The target was peptide-methionine (R)-S-oxide reductase from Bacteroidota, possibly just one domain of it.

Target sequence: MKFIAMLLALSSLQMCSQVKQPTNSQKMENSTAKNNPYYSRTDRTKLNVPNTEWKKILSPEVYAIAREADTERPFTGKYNEFDELGEYYCTVCGNHLFRSDSKFSSTCGWPSFFEADKEGVAYHRDSSHGMERIEVVCKRCDSHLGHVFNDGPPPTGMRYCMNSVSLDFVGDSEK

Starting minibinder: QQEEQQEQVIDILDFLIDLMAETGDVSEEYVRFALSLAQNKVLSQEQKEKYQKKIEELMKKQQQ

Co-folded model of the target and the binder:
Amino acid sequence: MKFIAMLLALSSLQMCSQVKQPTNSQKMENSTAKNNPYYSRTDRTKLNVPNTEWKKILSPEVYAIAREADTERPFTGKYNEFDELGEYYCTVCGNHLFRSDSKFSSTCGWPSFFEADKEGVAYHRDSSHGMERIEVVCKRCDSHLGHVFNDGPPPTGMRYCMNSVSLDFVGDSEK
Amino acid sequence: QQEEQQEQVIDILDFLIDLMAETGDVSEEYVRFALSLAQNKVLSQEQKEKYQKKIEELMKKQQQ
């Protein structure tokens, strides 16, 4: 009994490890079909992939936020109070967006940055909800990331208010 | 670095100015945002004056 419980506990601890193969028979597609063929952290070439293809690849939550410009609920995103050092990439396509050094603590309920990668983001007008805001999108795939405001901290005075669902973090210790 | 931060501020300034010029829609919120950026401390004095002038020209055109 104790050895079985220890082995199960070790399996549970190893479960956070990617080397533990989940059930992979017909779900072997998970290693291939879960792969987003457009995701690249090094290829920044503009993508022109229709939403009908993104809907097949992306989870419903990611699709709703990144492709339909839905907003994640405040204080629910995994990066809201996250402070690890590393890089933030577009969840949809892997384009580089932010460094952890520009992340700051805010009480608005979404992860906030004062500086974006110039080649990572682009801007659109957003007149929705009776407000005039500046939408921030991924420059490579046009996925919705969030909005930018001018009430941020030095040095830039900017606050990039981002949906955690649109961000894919890679820690410096993982490199 | 100050140059990368200048480029970020300039990118948003250029976006706002182009948006207002192309649409003819000079919203009060976008003007305030642009004027605030044109006074940002990361910009050189020459850049501040350049963008302040551009925004004032847009406002003048839109007031007609």
């Amino acid at each position: 009994m104790k050895f079985i419980a220890m082995l199960l506990a070790l399996s549970s601890l190893q479960m956070c490890s990617q080397v533990k193969q989940p059930t992979n028979s017909q779900k072997m597609e998970n290693s291939t079909a879960k792969n987003n063929p457009y995701y690249s952290r090094t290829d920044r070439t503009k993508l022109n992939v229709p939403n009908t293809e993104w809907k097949k690849i992306l989870s419903p939550e990611v699709y709703a936020i990144a492709r339909e410009a839905d907003t994640e609920r405040p204080f629910t995103g995994k990066y809201n109070e996250f402070d690890e050092l590393g890089e933030y990439y577009c969840t949809v396509c892997g384009n580089h967006l932010f460094r952890s050094d520009s992340k700051f603590s805010s009480t608005c309920g979404w992860p906030s940055f004062f500086e974006a990668d110039k080649e990572g983001v682009a801007y659109h007008r957003d007149s929705s909800h009776g407000m005039e805001r500046i939408e921030v999108v991924c420059k490579r795939c046009d996925s919705h990331l969030g909005h930018v405001f001018n009430d941020g901290p030095p040095p830039t005075g900017m606050r990039y208010c981002m949906n955690s669902v649109s961000l894919d973090f890679v820690g410096d210790s993982e490199k | 670095q100050q140059e990368e931060q200048q480029e970020q501020v300039i990118d948003i300034l250029d976006f706002l100015i182009d948006l207002m010029a192309e649409t003819g829609d000079v919203s009060e919120e976008y003007v305030r945002f642009a004027l605030s950026l044109a006074q940002n401390k990361v910009l050189s004095q020459e850049q501040k004056e350049k963008y302040q002038k551009k925004i004032e020209e847009l406002m003048k055109k839109q007031q007609q």

None of these binders was made or assayed, and every structure and binding effect described is a prediction.

## Step 1: Gln8Glu and Phe15Val

Gln8Glu and Phe15Val, both in the binder's first helix, together reduced predicted binding sharply. Gln8 had hydrogen-bonded to the backbone of target Phe114 and Ala116 and rested against Glu115 and Tyr160, while Phe15 had covered target Tyr123, His124 and Ile134. The variant could not be placed reliably on the target, so neither swap could be singled out. The starting design remained the template, the best design so far and the basis for the next step.

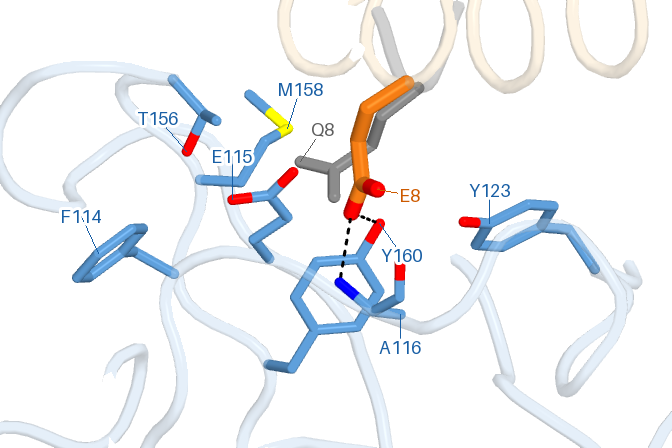
Gln8Glu near target Phe114, Glu115, Ala116 and Tyr160, with the old side chain gray, the new one orange and target residues blue. Only one of the repeated predictions is pictured each time, with dashes for its possible hydrogen bonds; the text goes by what most predictions agree on, which may be fewer bonds.

## Step 2: Ile10Met

Ile10Met, in the first helix, left predicted binding essentially unchanged. Neither side chain made lasting contact with the target, so this exchange of hydrophobic residues probably mattered little to the interface. The template kept Ile10.

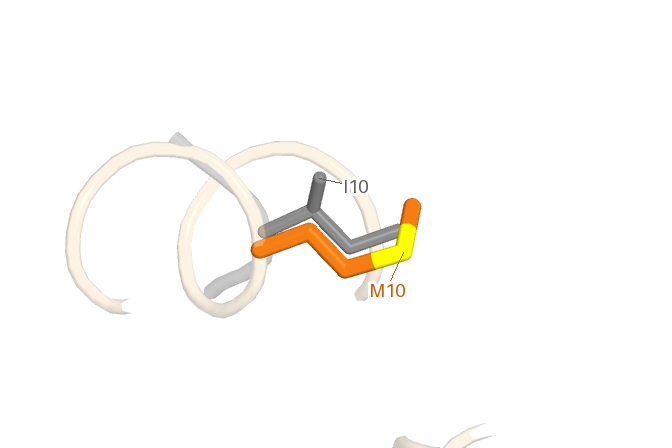
Ile10Met, with no target residue near enough to be drawn.

## Step 3: Ile12Leu and Asn40Arg

With Ile12Leu in the first helix and Asn40Arg in the loop after the second, predicted binding was reduced. Leu12 kept isoleucine's contacts with target Tyr123 and Met158 and also reached Val148. Arg40 retained asparagine's hydrogen bond to the backbone of target Thr156 and added bonds to the backbone of Asn150 and Gly157.

Elsewhere, binder Gln8 lost its packing against target Glu115, and binder Tyr30 its bond to the backbone of target Arg133. The local gains may have come at the expense of the overall fit, though the swap responsible was unclear. Both were dropped.

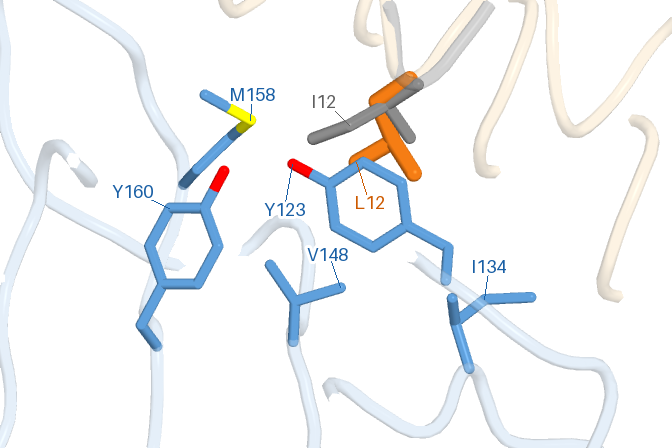
Ile12Leu among target Tyr123, Ile134, Val148 and Met158.

## Step 4: Phe33Thr

Phe33Thr, in the second helix, reduced predicted binding. The phenyl ring had lain across a largely hydrophobic patch formed by target Ile134, Val148, Phe149, Asn150 and Met158. Threonine only grazed Ile134 and Asn150, and was probably too small and polar to cover that surface. Phe33 stayed.

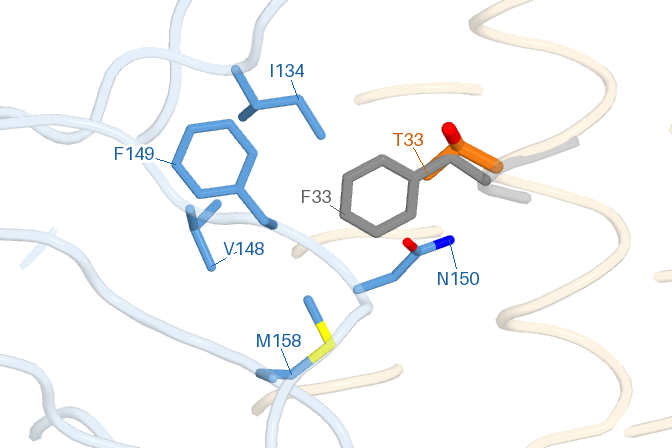
Phe33Thr facing target Ile134, Val148, Phe149, Asn150 and Met158.

## Step 5: Glu4His

Predicted binding was about the same after Glu4His, near the start of the first helix. Glu4 had sat close to the like charge of target Glu115, which histidine merely brushed. Any repulsion at this end of the helix therefore seemed to cost little, and the swap was not adopted.

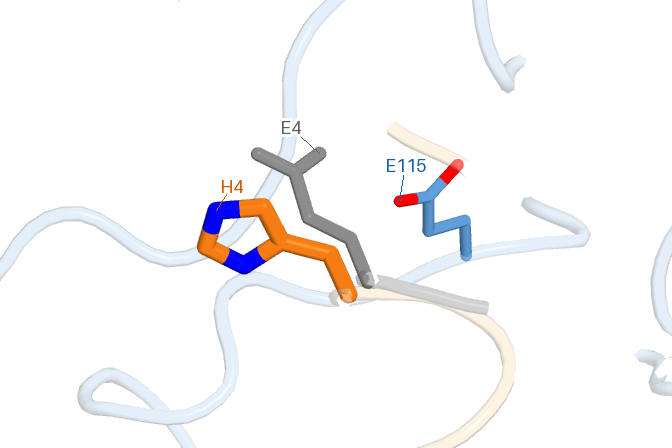
Glu4His beside target Glu115.

## Step 6: Glu29Met and Phe33Ser

Combining Glu29Met and Phe33Ser in the second helix greatly reduced predicted binding. Glu29 had leaned on target Glu132, and Phe33 had covered the patch around target Val148 and Met158. No dependable binding arrangement emerged for the variant. Given step 4, losing the ring was a likely contributor, but the effect of Met29 could not be separated out. Neither swap was kept.

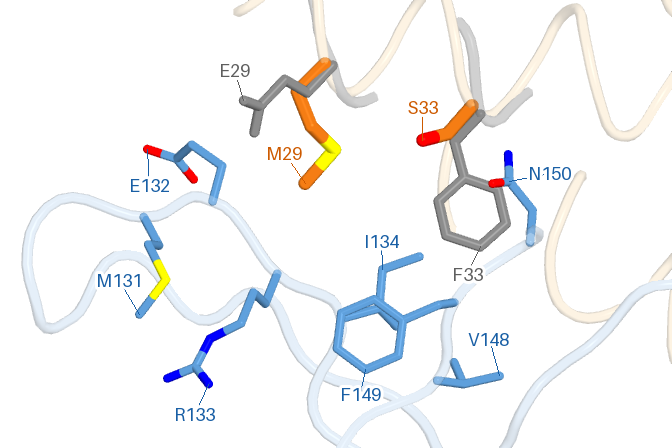
Glu29Met and Phe33Ser near target Glu132, Ile134, Val148, Phe149 and Asn150.

## Step 7: Gln8Glu

On its own, Gln8Glu reduced predicted binding. Glutamate kept the hydrogen bond to the backbone of target Ala116 and bonded to Tyr160, but lost the bond to the Phe114 backbone, having no amide hydrogen to donate. It also placed a negative charge beside target Glu115, a plausible cause of the decline. The loss was smaller than in step 1, suggesting that Phe15Val had added to the damage there. The template retained Gln8.

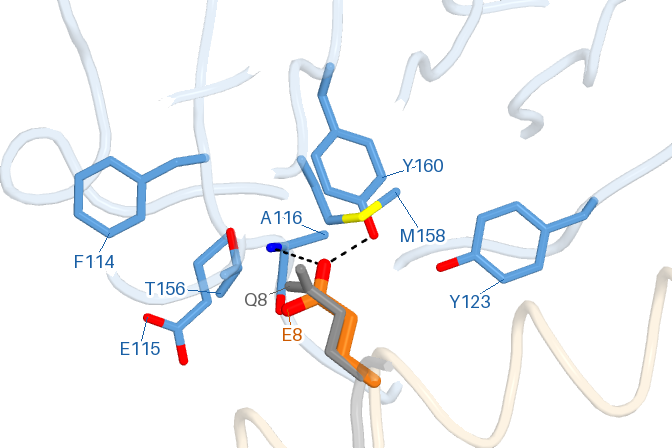
Gln8Glu beside target Phe114, Glu115, Ala116 and Tyr160.

## Step 8: Phe33Tyr

The swap Phe33Tyr reduced predicted binding. Tyrosine still lay against target Ile134, Phe149, Asn150 and Met158, but a hydrogen bond to the Val148 backbone replaced the packing against that residue. The bond may not have repaid the cost of crowding a hydroxyl into a mostly nonpolar site. Together with the smaller replacements, this pointed to a preference for a large, purely hydrophobic side chain, and Phe33 remained.

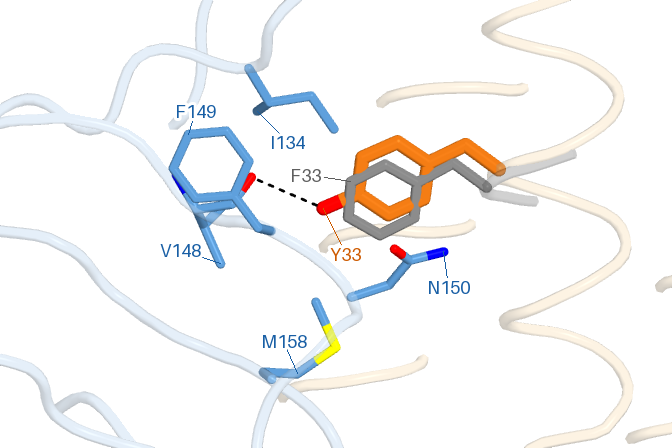
Phe33Tyr against target Ile134, Val148, Phe149, Asn150 and Met158.

## Step 9: Val31Ile

Val31Ile, in the second helix, improved predicted binding. Neither residue touched the target consistently, so the contacts offered no explanation. Isoleucine is slightly larger and suits helices better than valine, and it may have steadied the helix carrying binder Tyr30 and Phe33. This variant became the template.

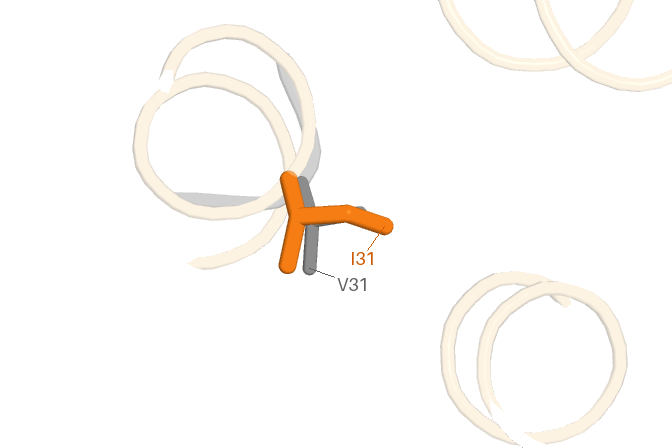
Val31Ile, with no target residue close enough to appear.

## Step 10: Arg32Glu

Reversing a charge in the second helix with Arg32Glu made no appreciable difference to predicted binding. Both side chains only skimmed target Asn150, which suggested that charge mattered little here. Binder Ser27 lost its contact with target Glu132, at no evident cost. Arg32 was retained.

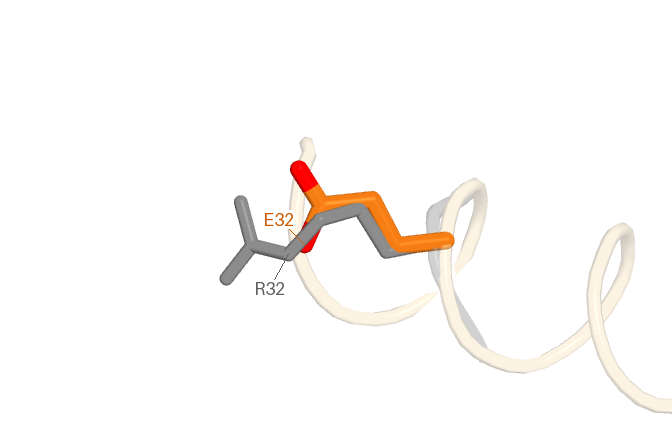
Arg32Glu, with no target residue within drawing range.

## Step 11: Ser27Pro

Predicted binding improved with Ser27Pro, in the loop between the first two helices. Serine had rested against target Glu132, and proline reached Arg125 as well. Nearby, binder Tyr30 gained a hydrogen bond to the backbone of target Asp126 and packing against Ile134. Proline restricts the backbone, so it may have held the loop in a shape that seated Tyr30 better.

The gain came even though binder Asp25 lost its salt bridge to target Arg125, and binder Gln8 lost a hydrogen bond it had made to target Tyr160 in the template. Pro27 was carried forward alongside Ile31.

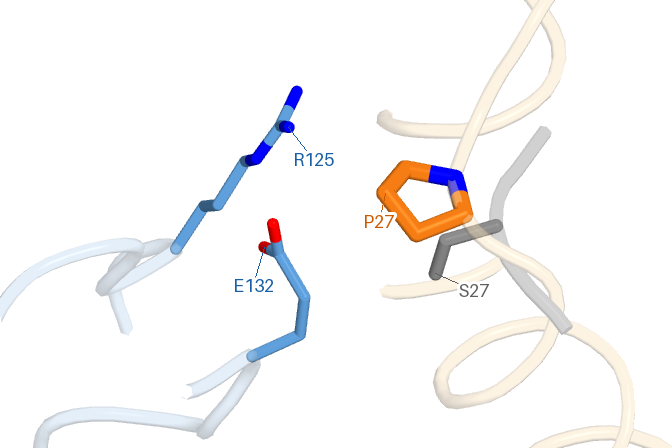
Ser27Pro next to target Arg125 and Glu132.

## Step 12: Leu16Trp and Leu19Asp

Two swaps in the first helix, Leu16Trp and Leu19Asp, reduced predicted binding by a wide margin. Trp16 touched target Ile134 as leucine had. Asp19 stayed against target Arg125 and formed a salt bridge with it, and binder Thr23 and Tyr30 gained hydrogen bonds to the same arginine.

However, binder Pro27 lost its hold on that arginine, and Tyr30 lost its bonds to the backbone of target Asp126 and Arg133. Tryptophan's bulk, aspartate's charge or both may have disturbed this region more than the new polar contacts could offset. Both leucines stayed in the template.

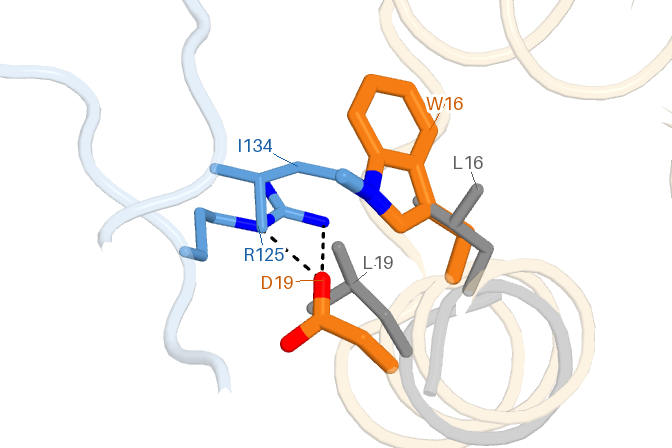
Leu16Trp and Leu19Asp near target Arg125 and Ile134.

## Step 13: Gln8Glu

Applied to the template containing Pro27 and Ile31, Gln8Glu reduced predicted binding. As in step 7, glutamate bonded to target Tyr160 and the Ala116 backbone, gave up the Phe114 bond and lay close to Glu115. Added packing against Ala116 did not rescue it. The repeat strengthened the inference that this site disfavored negative charge, and the swap was discarded.

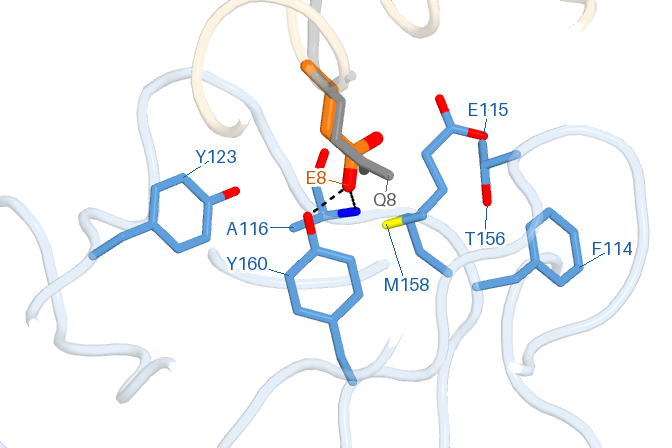
Gln8Glu with target Phe114, Glu115, Ala116 and Tyr160 around it.

## Step 14: Gln8Ile and Lys41Gln

Gln8Ile and Lys41Gln together improved predicted binding. Ile8 gave up glutamine's backbone hydrogen bonds and its contact with target Glu115, settling instead against Ala116, Lys118 and Tyr160. A methyl group, a lysine's hydrocarbon stem and an aromatic ring are all suitable neighbors for isoleucine. The lost bonds were evidently dispensable, leaving charge as the likelier problem with glutamate.

Binder position 41, in the loop after the second helix, made no persistent target contact with either residue. Neither swap was tried alone, so the gain belonged to the pair, and both entered the template.

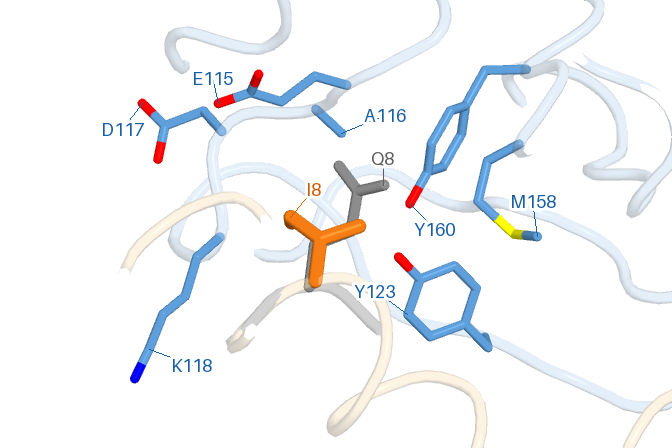
Gln8Ile among target Glu115, Ala116, Lys118 and Tyr160.

## Step 15: Ile12Leu

Ile12Leu by itself reduced predicted binding. In this template, isoleucine touched target Tyr123, Val148 and Met158, and leucine added Ile134. Yet binder Ile8 came away from target Tyr160, binder Phe15 from target Arg125, and binder Tyr30 lost its bond to the backbone of target Asp126. Leucine branches farther from the backbone and may have shifted the binder enough to loosen these contacts, which would also fit step 3. Ile12 stayed.

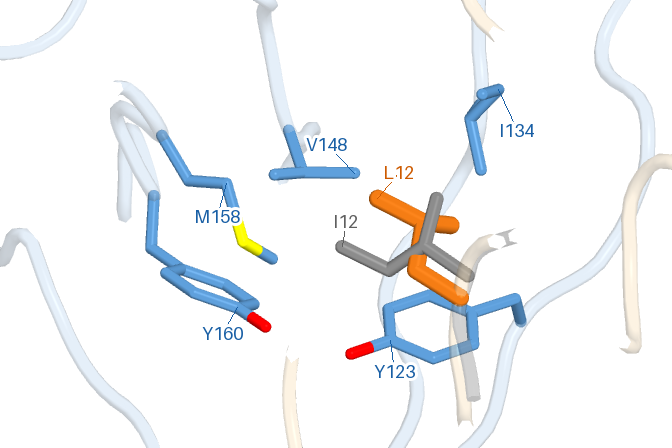
Ile12Leu near target Tyr123, Ile134, Val148, Met158 and Tyr160.

## Step 16: Ile12Leu and Arg32Glu

Predicted binding was reduced when Ile12Leu was paired with Arg32Glu. Leu12 again added target Ile134 to its neighbors, while Glu32 brushed target Asn150, which Arg32 did not steadily reach in this template. Binder Ile8 and Phe15 lost the same contacts as in step 15, and binder Tyr30 slipped off target Ile134. Since Arg32Glu alone had been neutral and Ile12Leu alone unfavorable, leucine was the probable cause. Neither was adopted.

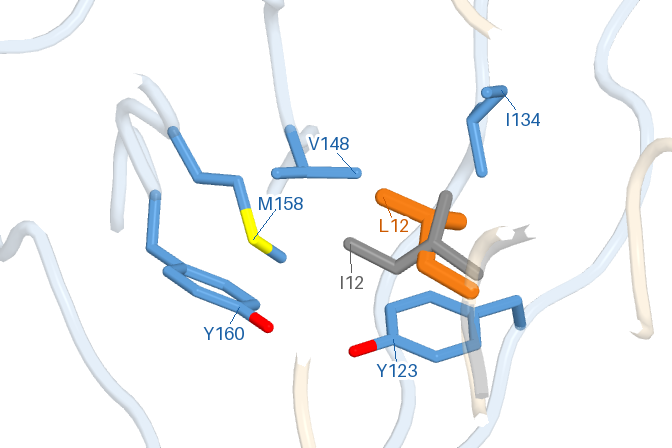
Ile12Leu with target Tyr123, Ile134, Val148 and Met158 nearby.

## Step 17: Tyr30Phe

Tyr30Phe, in the second helix, reduced predicted binding. The ring still lay against target Arg125, Glu132, Arg133 and Ile134, but the hydrogen bonds to Glu132 and to the backbone of Asp126 and Arg133 disappeared. With the packing preserved, the decline most likely reflected the missing hydroxyl. Tyr30 was kept.

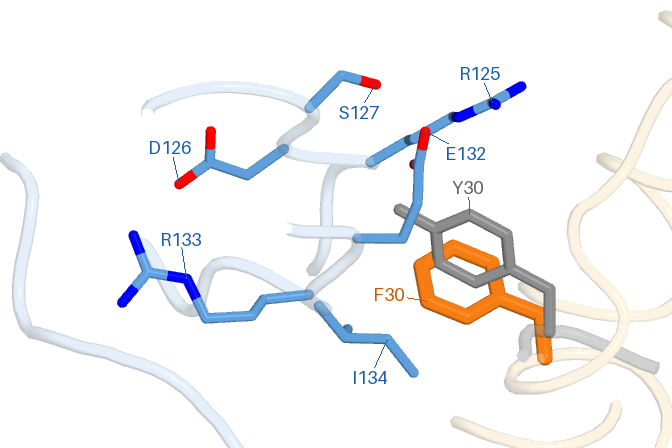
Tyr30Phe amid target Arg125, Asp126, Glu132, Arg133 and Ile134.

## The resulting design

The best design overall was the template from step 14, carrying Gln8Ile, Ser27Pro, Val31Ile and Lys41Gln. Its predicted binding was greatly improved over the start, and its interface was modelled with confidence.

Final minibinder: QQEEQQEIVIDILDFLIDLMAETGDVPEEYIRFALSLAQNQVLSQEQKEKYQKKIEELMKKQQQ

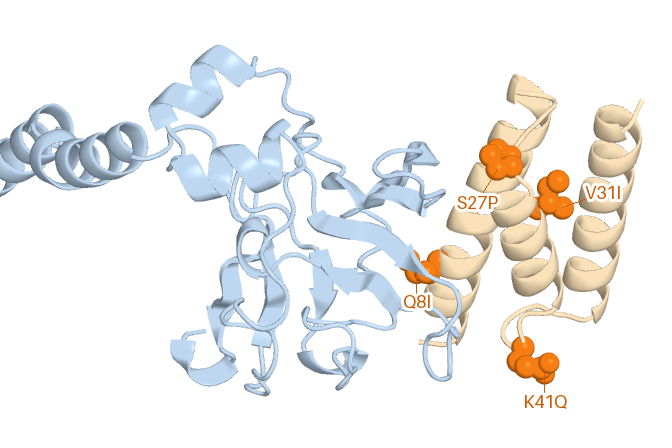
The whole final complex, with the target pale blue, the binder pale orange and side chains that differ from the start as orange spheres.

## What the target wanted from a binder

The predictions favored hydrophobic side chains of the right shape over the target's strands. Binder position 33 did best with phenylalanine against target Ile134, Val148, Phe149 and Met158, and position 12 with isoleucine against target Tyr123, Val148 and Met158. Binder Phe15, Leu16 and Leu19 continued this face toward target Arg125, although they were only changed in paired swaps.

At the target's more polar edge, around Arg125, Asp126 and Glu132, the predictions favored tyrosine at binder position 30, for both packing and hydrogen bonding, supported by proline at 27. At binder position 8, isoleucine fitted against target Ala116, Lys118 and Tyr160, with its credit shared with Gln41. Ile31 helped without touching the target, while the single swaps at binder positions 4, 10 and 32 made little difference.

The predictions argued against glutamate at binder position 8, leucine at 12, removing the hydroxyl at 30, small or hydroxyl-bearing residues at 33, and the pairing of Trp16 with Asp19. A new hydrogen bond or salt bridge was no guarantee of better predicted binding, especially when contacts elsewhere loosened.